# A minibinder on the surface of an SCP2 domain

The surface this binder covers belongs to a bacterial SCP2 domain-containing protein. It takes in a helix bearing a tryptophan, a short loop, a strand and a further helical stretch that mixes nonpolar and acidic side chains. The 85-residue minibinder meets it mainly through its first and third helices.

Target sequence: MSTFPSLDYVQALRAHCNSLEPFNKATEWADVNLVLTFGEKRFWLKVYRGQIIDVMEYLPMSNAFGYRVVVSGQEDAWRDLMSGTKSWALLSTGRITIDGDLLEANRIHEALCLLVESLADVPEEK

Starting binder sequence: MDRVLRTLGFYLNQFRPSNVKSLEELKARVGFAAEITKFAVDRGLISKEDGKELTRNWARYILSEFGASEEEIEKVLEKIDKFFD

Co-folded model of the target and the binder:
């Protein structure tokens, strides 16, 4: 069973995003790594040529993997998103933030929006 | 669902001020955000209610990060409310 925030949940999120044509289109030329932070839990995602092709739990002292973009929020912000709170409300209040290389974040802007909003479409399984 | 609101929220988050030297600079940034958001409202791209909520949220967020008092924040929010009226 996949529970938020677990690696299994992030794998489900990856599968969901990879099924979205707008996500595939927005990332068709991408070669970027990002970190997705759910409170204390961090996950590294590799986005390459239309897909999220790898995910893993990110442990800074144990991982030498690079990344350019960080998407962050406390668990309650992400759970509010799952319950119907709009992404723009969370972004405008700073409850979810986009940081890192802003040029790279802007290049995949639509994909980041779809990733964030996909949490509302990926149910937690207990 | 509303692509314009989503885009505005995302870019306002990216425009978070850094190295701000004064409250006046921050108020000017709030004014800019309000004007761009009102432009979208006036064009019918987003509702007045949503545009006002977005602008108020962001103003409170960045003023609080700077350390502005609640009194200062409320004065800015009142100006935003009147601007969208």
């Amino acid at each position: 069973m996949s529970t938020f925030p677990s690696l299994d949940y992030v794998q489900a999120l990856r599968a969901h995003c990879n099924s979205l044509e707008p996500f595939n289109k927005a990332t068709e030329w991408a070669d970027v790594n990002l970190v997705l932070t759910f409170g204390e839990k961090r996950f590294w995602l590799k986005v390459y040529r239309g897909q999220i092709i790898d995910v893993m739990e990110y442990l800074p002292m144990s991982n030498a993997f690079g990344y350019r973009v960080v998407v962050s929020g406390q668990e309650d912000a992400w759970r509010d998103l799952m319950s119907g709170t709009k992404s723009w409300a969370l972004l405008s209040t700073g409850r979810i933030t986009i940081d890192g290389d802003l040029l790279e974040a802007n290049r995949i802007h639509e994909a980041l929006c779809l990733l964030v909003e996909s949490l509302a479409d990926v149910p937690e399984e207990k | 669902m509303d692509r314009v609101l989503r885009t505005l929220g995302f870019y306002l988050n990216q425009f978070r001020p850094s190295n701000v030297k004064s409250l006046e600079e921050l108020k000017a940034r709030v004014g800019f955000a309000a004007e761009i958001t009102k432009f979208a409202v006036d064009r019918g791209l987003i509702s007045k209610e949503d545009g006002k909520e977005l602008t108020r949220n962001w103003a409170r967020y960045i003023l609080s990060e700077f350390g502005a008092s609640e009194e200062e924040i409320e004065k800015v929010l009142e100006k935003i409310d009147k601007f969208f009226d």

However plausible, the structures and binding effects described here are computed predictions, and none has been measured. Each round makes a change to the baseline, the best design so far, and is judged against it.

## Helix 3 and the target's tryptophan-bearing helix

Round 1. Owing to W58F, the complex is predicted to weaken. The binder's Trp58 rests against target Ser92, and their backbones share a hydrogen bond. Phenylalanine is a smaller aromatic, but this variant cannot be placed reliably on the target, so the cause is unclear. The baseline stays.

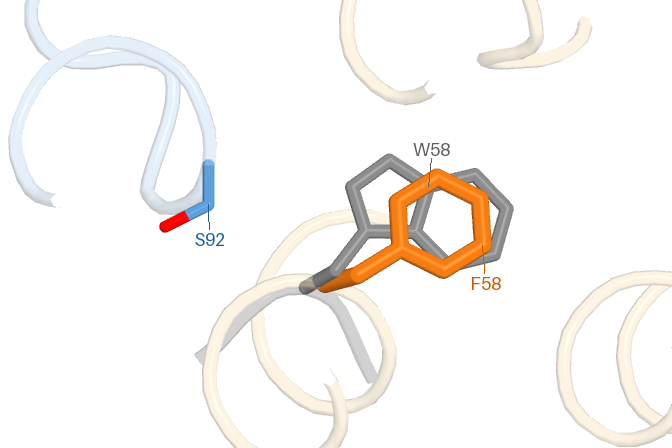
W58F beside target Ser92, with the old side chain in gray, the new one in orange and the target in blue. In every panel, a dashed line is a polar contact in that particular model; the text follows the consensus of the predictions, so the two can differ.

Round 2. The call for E53A is that predicted binding goes down. The binder's Glu53 lies against target Trp88, and no dependable structure emerges with alanine. Glutamate has methylene groups that can cover part of a ring, and a methyl may be too short to do so. Glu53 remains.

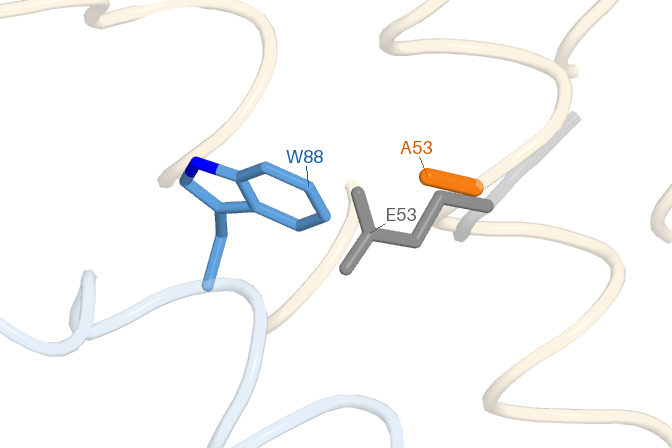
E53A beside target Trp88.

Round 3. Set against the baseline, Y61H underperforms badly in the prediction. The binder's Tyr61 covers target Thr93 and Gly94, where helix gives way to loop. The smaller, more polar histidine may cover them less well, though its binding geometry is uncertain. The change is dropped.

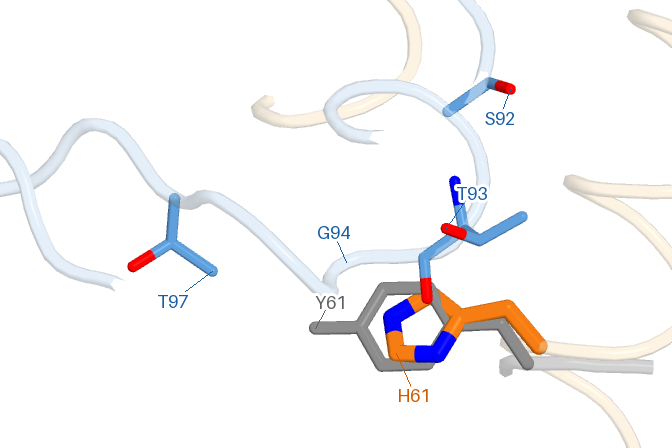
Y61H with target Ser92, Thr93, Gly94 and Thr97.

## Helices 1 and 3 across the middle of the site

Round 4. In a word, the prediction for Q14S is better. The binder's Gln14 touches target Leu102, whereas serine touches Ile98 on the strand. Its binder neighbours gain contacts too: Phe10 with target Asn106, Phe15 with Leu102, and Arg16 through a hydrogen bond to the Ile98 backbone. A shorter side chain seems to let this end of helix 1 settle closer. Q14S enters the baseline.

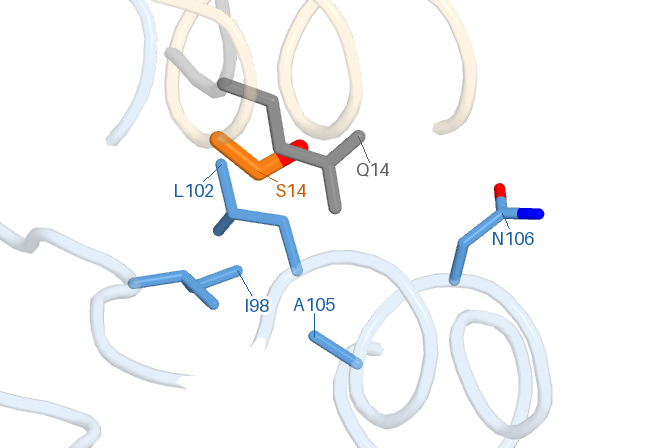
Q14S among target Ile98, Leu102, Ala105 and Asn106.

Round 5. Applied to the new baseline, N57S strongly disfavors predicted binding. The binder's Asn57 hydrogen-bonds to target Ser92 and fits against both Ser92 and Thr93. Serine may lack the reach for that fit, but there is no trustworthy model of this complex to check. Asn57 stays.

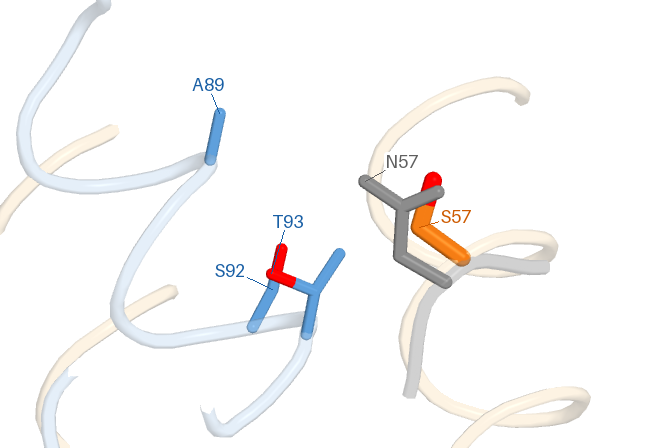
N57S near target Ala89, Ser92 and Thr93.

Round 6. With G9A, the modelled complex strengthens. The binder's Gly9 only grazes target Leu91, while alanine sets its methyl against Trp88 and Leu91. It probably fills a small nonpolar gap, and alanine's greater preference for helices may also help. The baseline now carries G9A+Q14S.

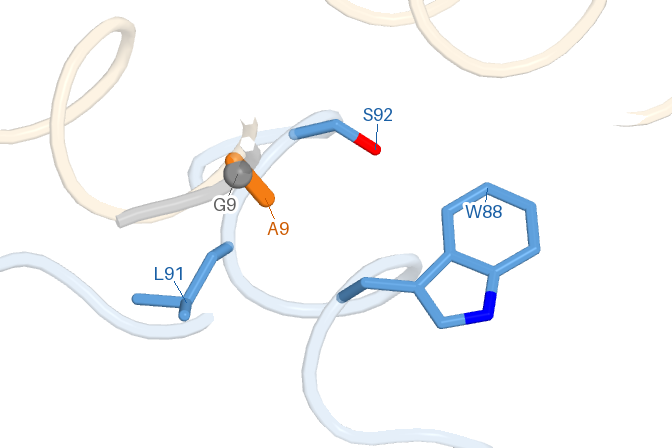
G9A with target Trp88, Leu91 and Ser92.

Round 7. For N13M, the computed call is that binding falls. The binder's Asn13 hydrogen-bonds to the target backbone at Leu91, Ile96 and Ile98. Methionine still leans on Leu91 and Thr97 but forms none of those bonds, and binder Ser14 and Arg16 lose their packing with Ile98 and Thr97, respectively. Backbone polar groups need partners when covered, which likely explains why the amide suits this spot. Asn13 is kept.

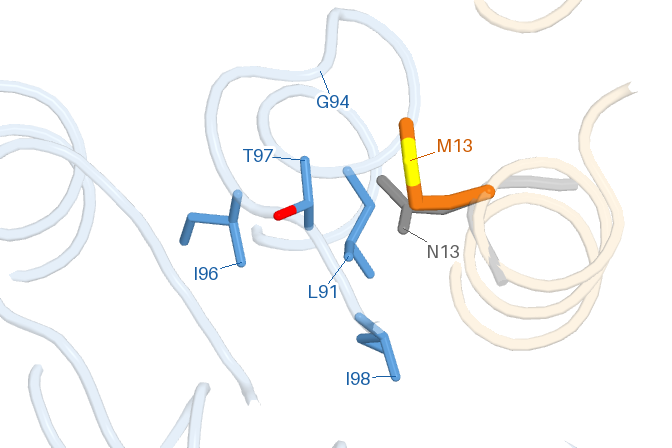
N13M with target Leu91, Gly94, Ile96, Thr97 and Ile98.

Round 8. L54F stands far below the baseline in predicted binding. The binder's Leu54 sits against target Trp88. Phenylalanine is also nonpolar, but its larger, rigid ring may crowd the tryptophan or the binder's own helices. This is conjecture, since the variant has no well-defined placement. The change is discarded.

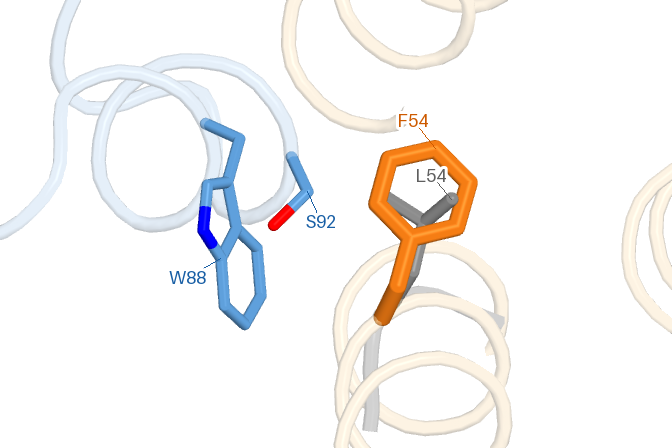
L54F beside target Trp88 and Ser92.

Round 9. Y61H, now tried alongside G9A+Q14S, is summed up as much worse in the prediction. This time the contacts can be read: histidine touches target Thr93 and Gly94, as tyrosine does, and adds a hydrogen bond to the Thr93 backbone. On the binder's helix 1, however, Asn13, Ser14 and Phe15 lose their respective packing with target Leu91, Ile98 and Leu102. The local gain appears to come with poorer seating overall, and Tyr61 stays.

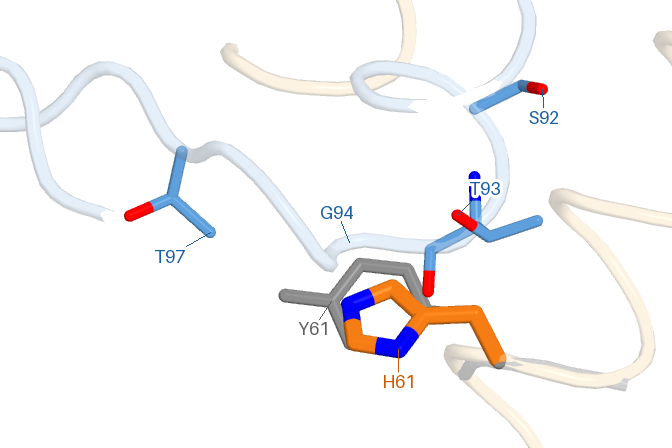
Y61H near target Ser92, Thr93, Gly94 and Thr97.

## The loop beside the target's strand

Round 10. Introduced into the baseline, R16K is expected to disfavor binding. The binder's Arg16 lies along target Thr97, hydrogen-bonds to the Ile98 backbone and forms a salt bridge with Asp99. Lysine retains only the salt bridge, suggesting that arginine's broad guanidinium group offers more here than charge alone. Arg16 remains.

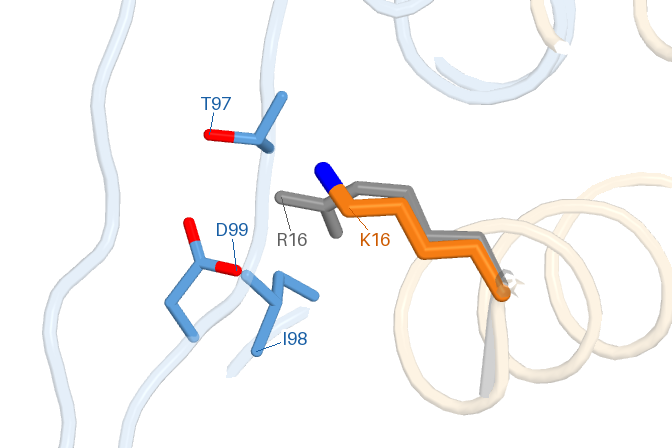
R16K along target Thr97, Ile98 and Asp99.

## Around target Trp88 and Ser92

Round 11. Owing to L5Q, the predicted complex weakens sharply. The binder's Leu5 presents a nonpolar surface to target Trp88. A polar amide is presumably a poor substitute, although the resulting arrangement is too uncertain to inspect. The baseline keeps leucine.

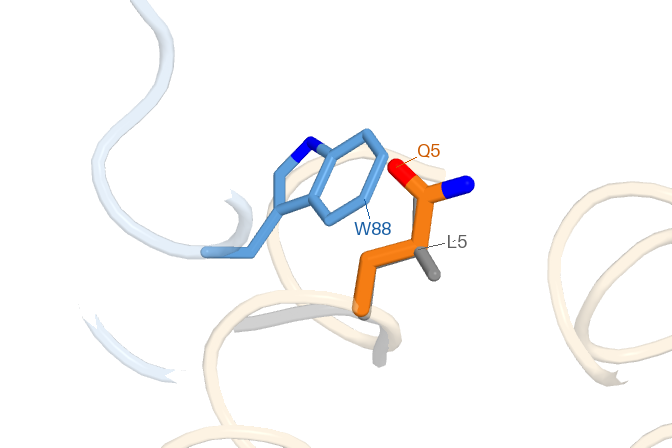
L5Q beside target Trp88.

Round 12. The call for L54V is that predicted binding is about flat. Valine at binder position 54 still reaches target Trp88, while binder Ala9 loses touch with Leu91 at no evident cost. Taken with L54F, this suggests that the position accepts a smaller aliphatic group more readily than a bulky ring. With no clear gain, Leu54 stays.

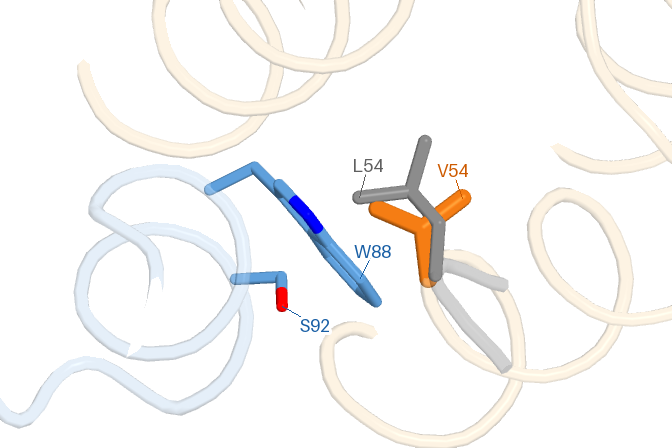
L54V with target Trp88 and Ser92.

Round 13. N57S, repeated with Ala9 in the binder, underperforms the baseline in modelled binding. Serine preserves the hydrogen bond to target Ser92 but gives up asparagine's close fit against Ser92 and Thr93. That supports the reading from round 5: the hydrogen bond seems to be only part of what Asn57 supplies. The change is not kept.

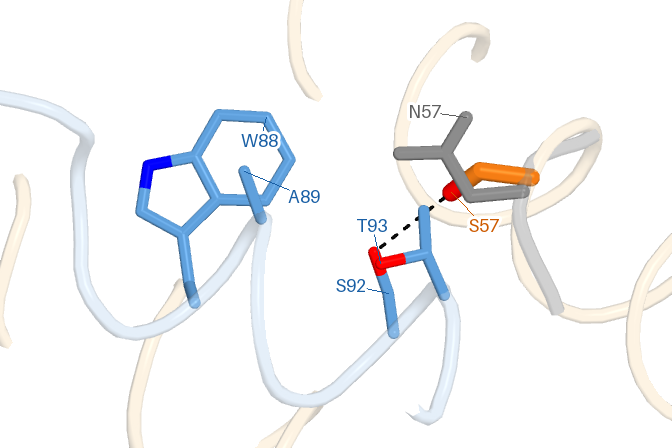
N57S with target Trp88, Ala89, Ser92 and Thr93.

## Along the face of helix 1

Round 14. One word covers the prediction for R6K: worse. The binder's Arg6 forms salt bridges with target Glu110 and Glu117 and lies against Cys113 and Glu117. Lysine engages only Glu117. Its compact amino group probably cannot span the acidic patch as guanidinium does, and Arg6 is retained.

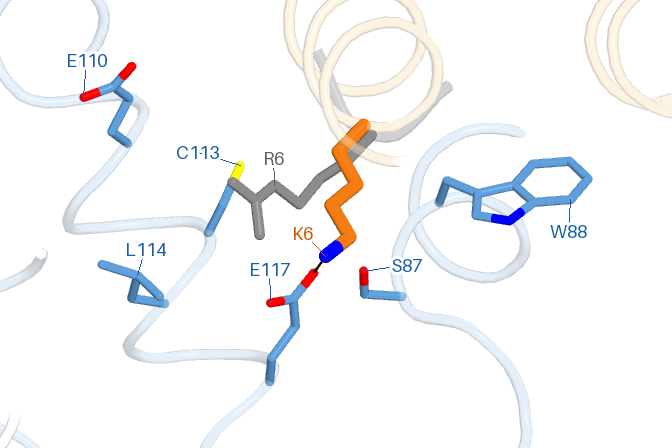
R6K among target residues including Glu110, Cys113, Leu114 and Glu117.

Round 15. Applied to the baseline, F10L heavily disfavors computed binding. The binder's Phe10 nestles among target Ile98, Ala105, His109, Leu112 and Cys113. Leucine reaches only His109 and Cys113, and binder Ser14 also parts from Ile98. This largely nonpolar hollow appears to need the ring's size and shape. Phe10 stays.

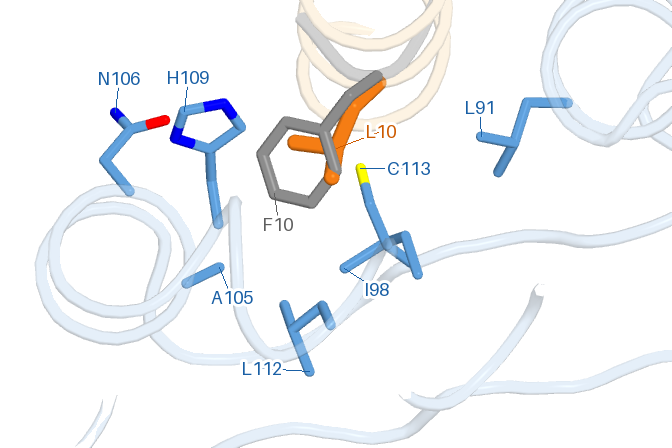
F10L among target residues including Ile98, Ala105, His109, Leu112 and Cys113.

Round 16. With F15L, the complex is expected to weaken greatly. The binder's Phe15 rests on target Leu102, whereas leucine finds no lasting contact with the target. Binder Asn13 and Ser14 also lose their packing with Leu91 and Ile98, so the ring may steady this whole end of the helix. The baseline is unchanged.

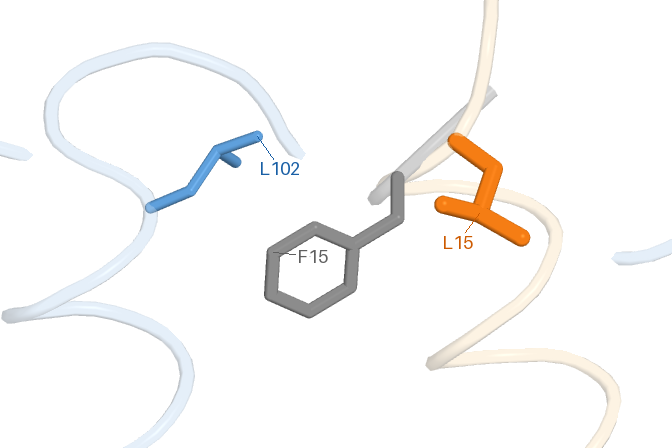
F15L beside target Leu102.

Round 17. For A9Y, the call is a steep drop in predicted binding. The binder's Ala9 tucks against target Trp88 and Leu91, and the tyrosine variant yields no convincing bound structure. Glycine, alanine and tyrosine together suggest a gap with room for a methyl but not a phenol ring. Ala9 remains.

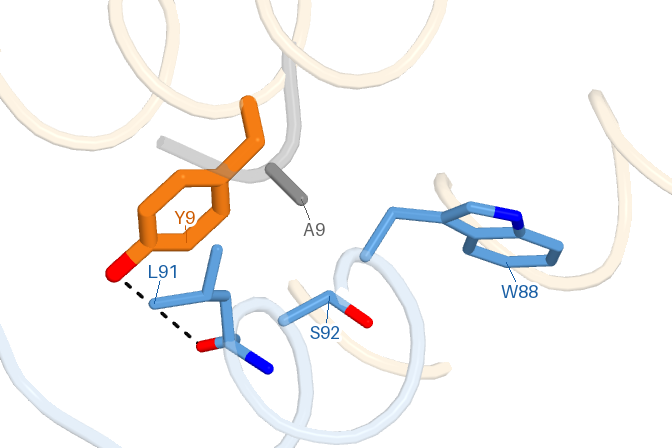
A9Y with target Trp88, Leu91 and Ser92.

## The backbone contact at target Ser92

Round 18. W58F, now made on G9A+Q14S, outperforms the baseline in the prediction. Here the binder's Trp58 has its backbone hydrogen bond to target Ser92 but no longer the packing seen at the start, and Phe58 keeps that same bond. These contacts do not explain the gain. The contrast with round 1 suggests that the preferred ring depends on the rest of the binder. W58F is carried forward.

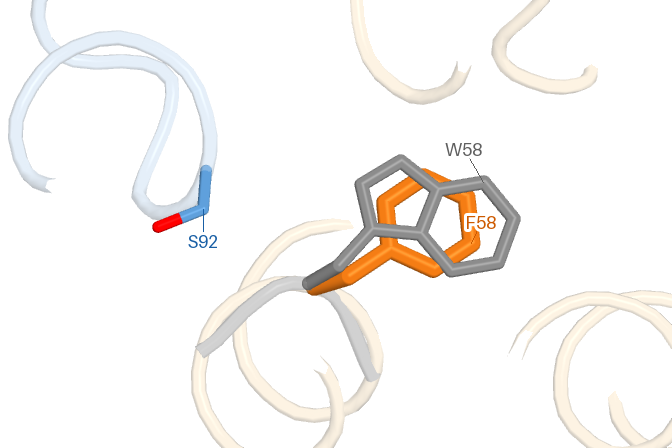
W58F next to target Ser92.

## The whole interface

The best design is G9A+Q14S+W58F. Its interface is modelled with confidence, and it is predicted to bind far better than the starting binder.

Final binder sequence: MDRVLRTLAFYLNSFRPSNVKSLEELKARVGFAAEITKFAVDRGLISKEDGKELTRNFARYILSEFGASEEEIEKVLEKIDKFFD

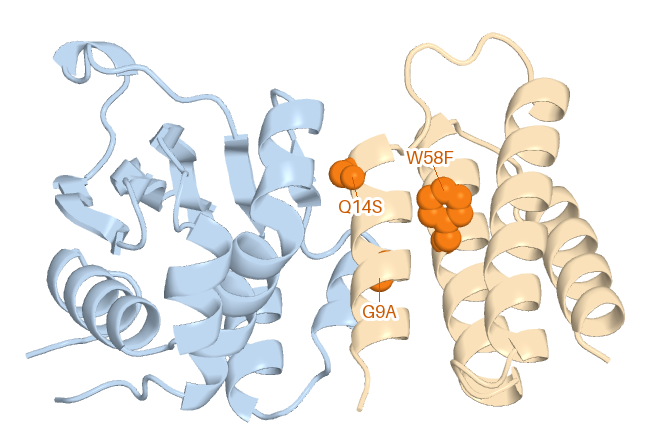
The final complex, with the target in pale blue, the binder in pale orange and the side chains changed by G9A+Q14S+W58F as orange spheres.

On the binder's helix 1, the predictions favor aromatic rings at positions 10 and 15, with Phe10 between the target's strand and helix, and Phe15 on target Leu102 and Asn106. They favor small residues nearby, alanine at 9 and serine at 14, and the amide of Asn13 facing the target's backbone. Arginine is preferred at binder positions 6 and 16, where it meets acidic side chains and their neighbours.

Around target Trp88, the favored binder residues are a nonpolar Leu5, a long Glu53, and leucine or valine at 54. Asn57 and Tyr61 suit the target stretch from Ser92 to Gly94, while Phe58 is favored only in the design that already holds Ala9 and Ser14.

The predictions argue against bulky rings at binder positions 9 and 54, leucine at 10 or 15, lysine at 6 or 16, and shorter side chains at 53 or 57. They also disfavor glutamine at 5, histidine at 61, and trading the amide at 13 for a nonpolar chain.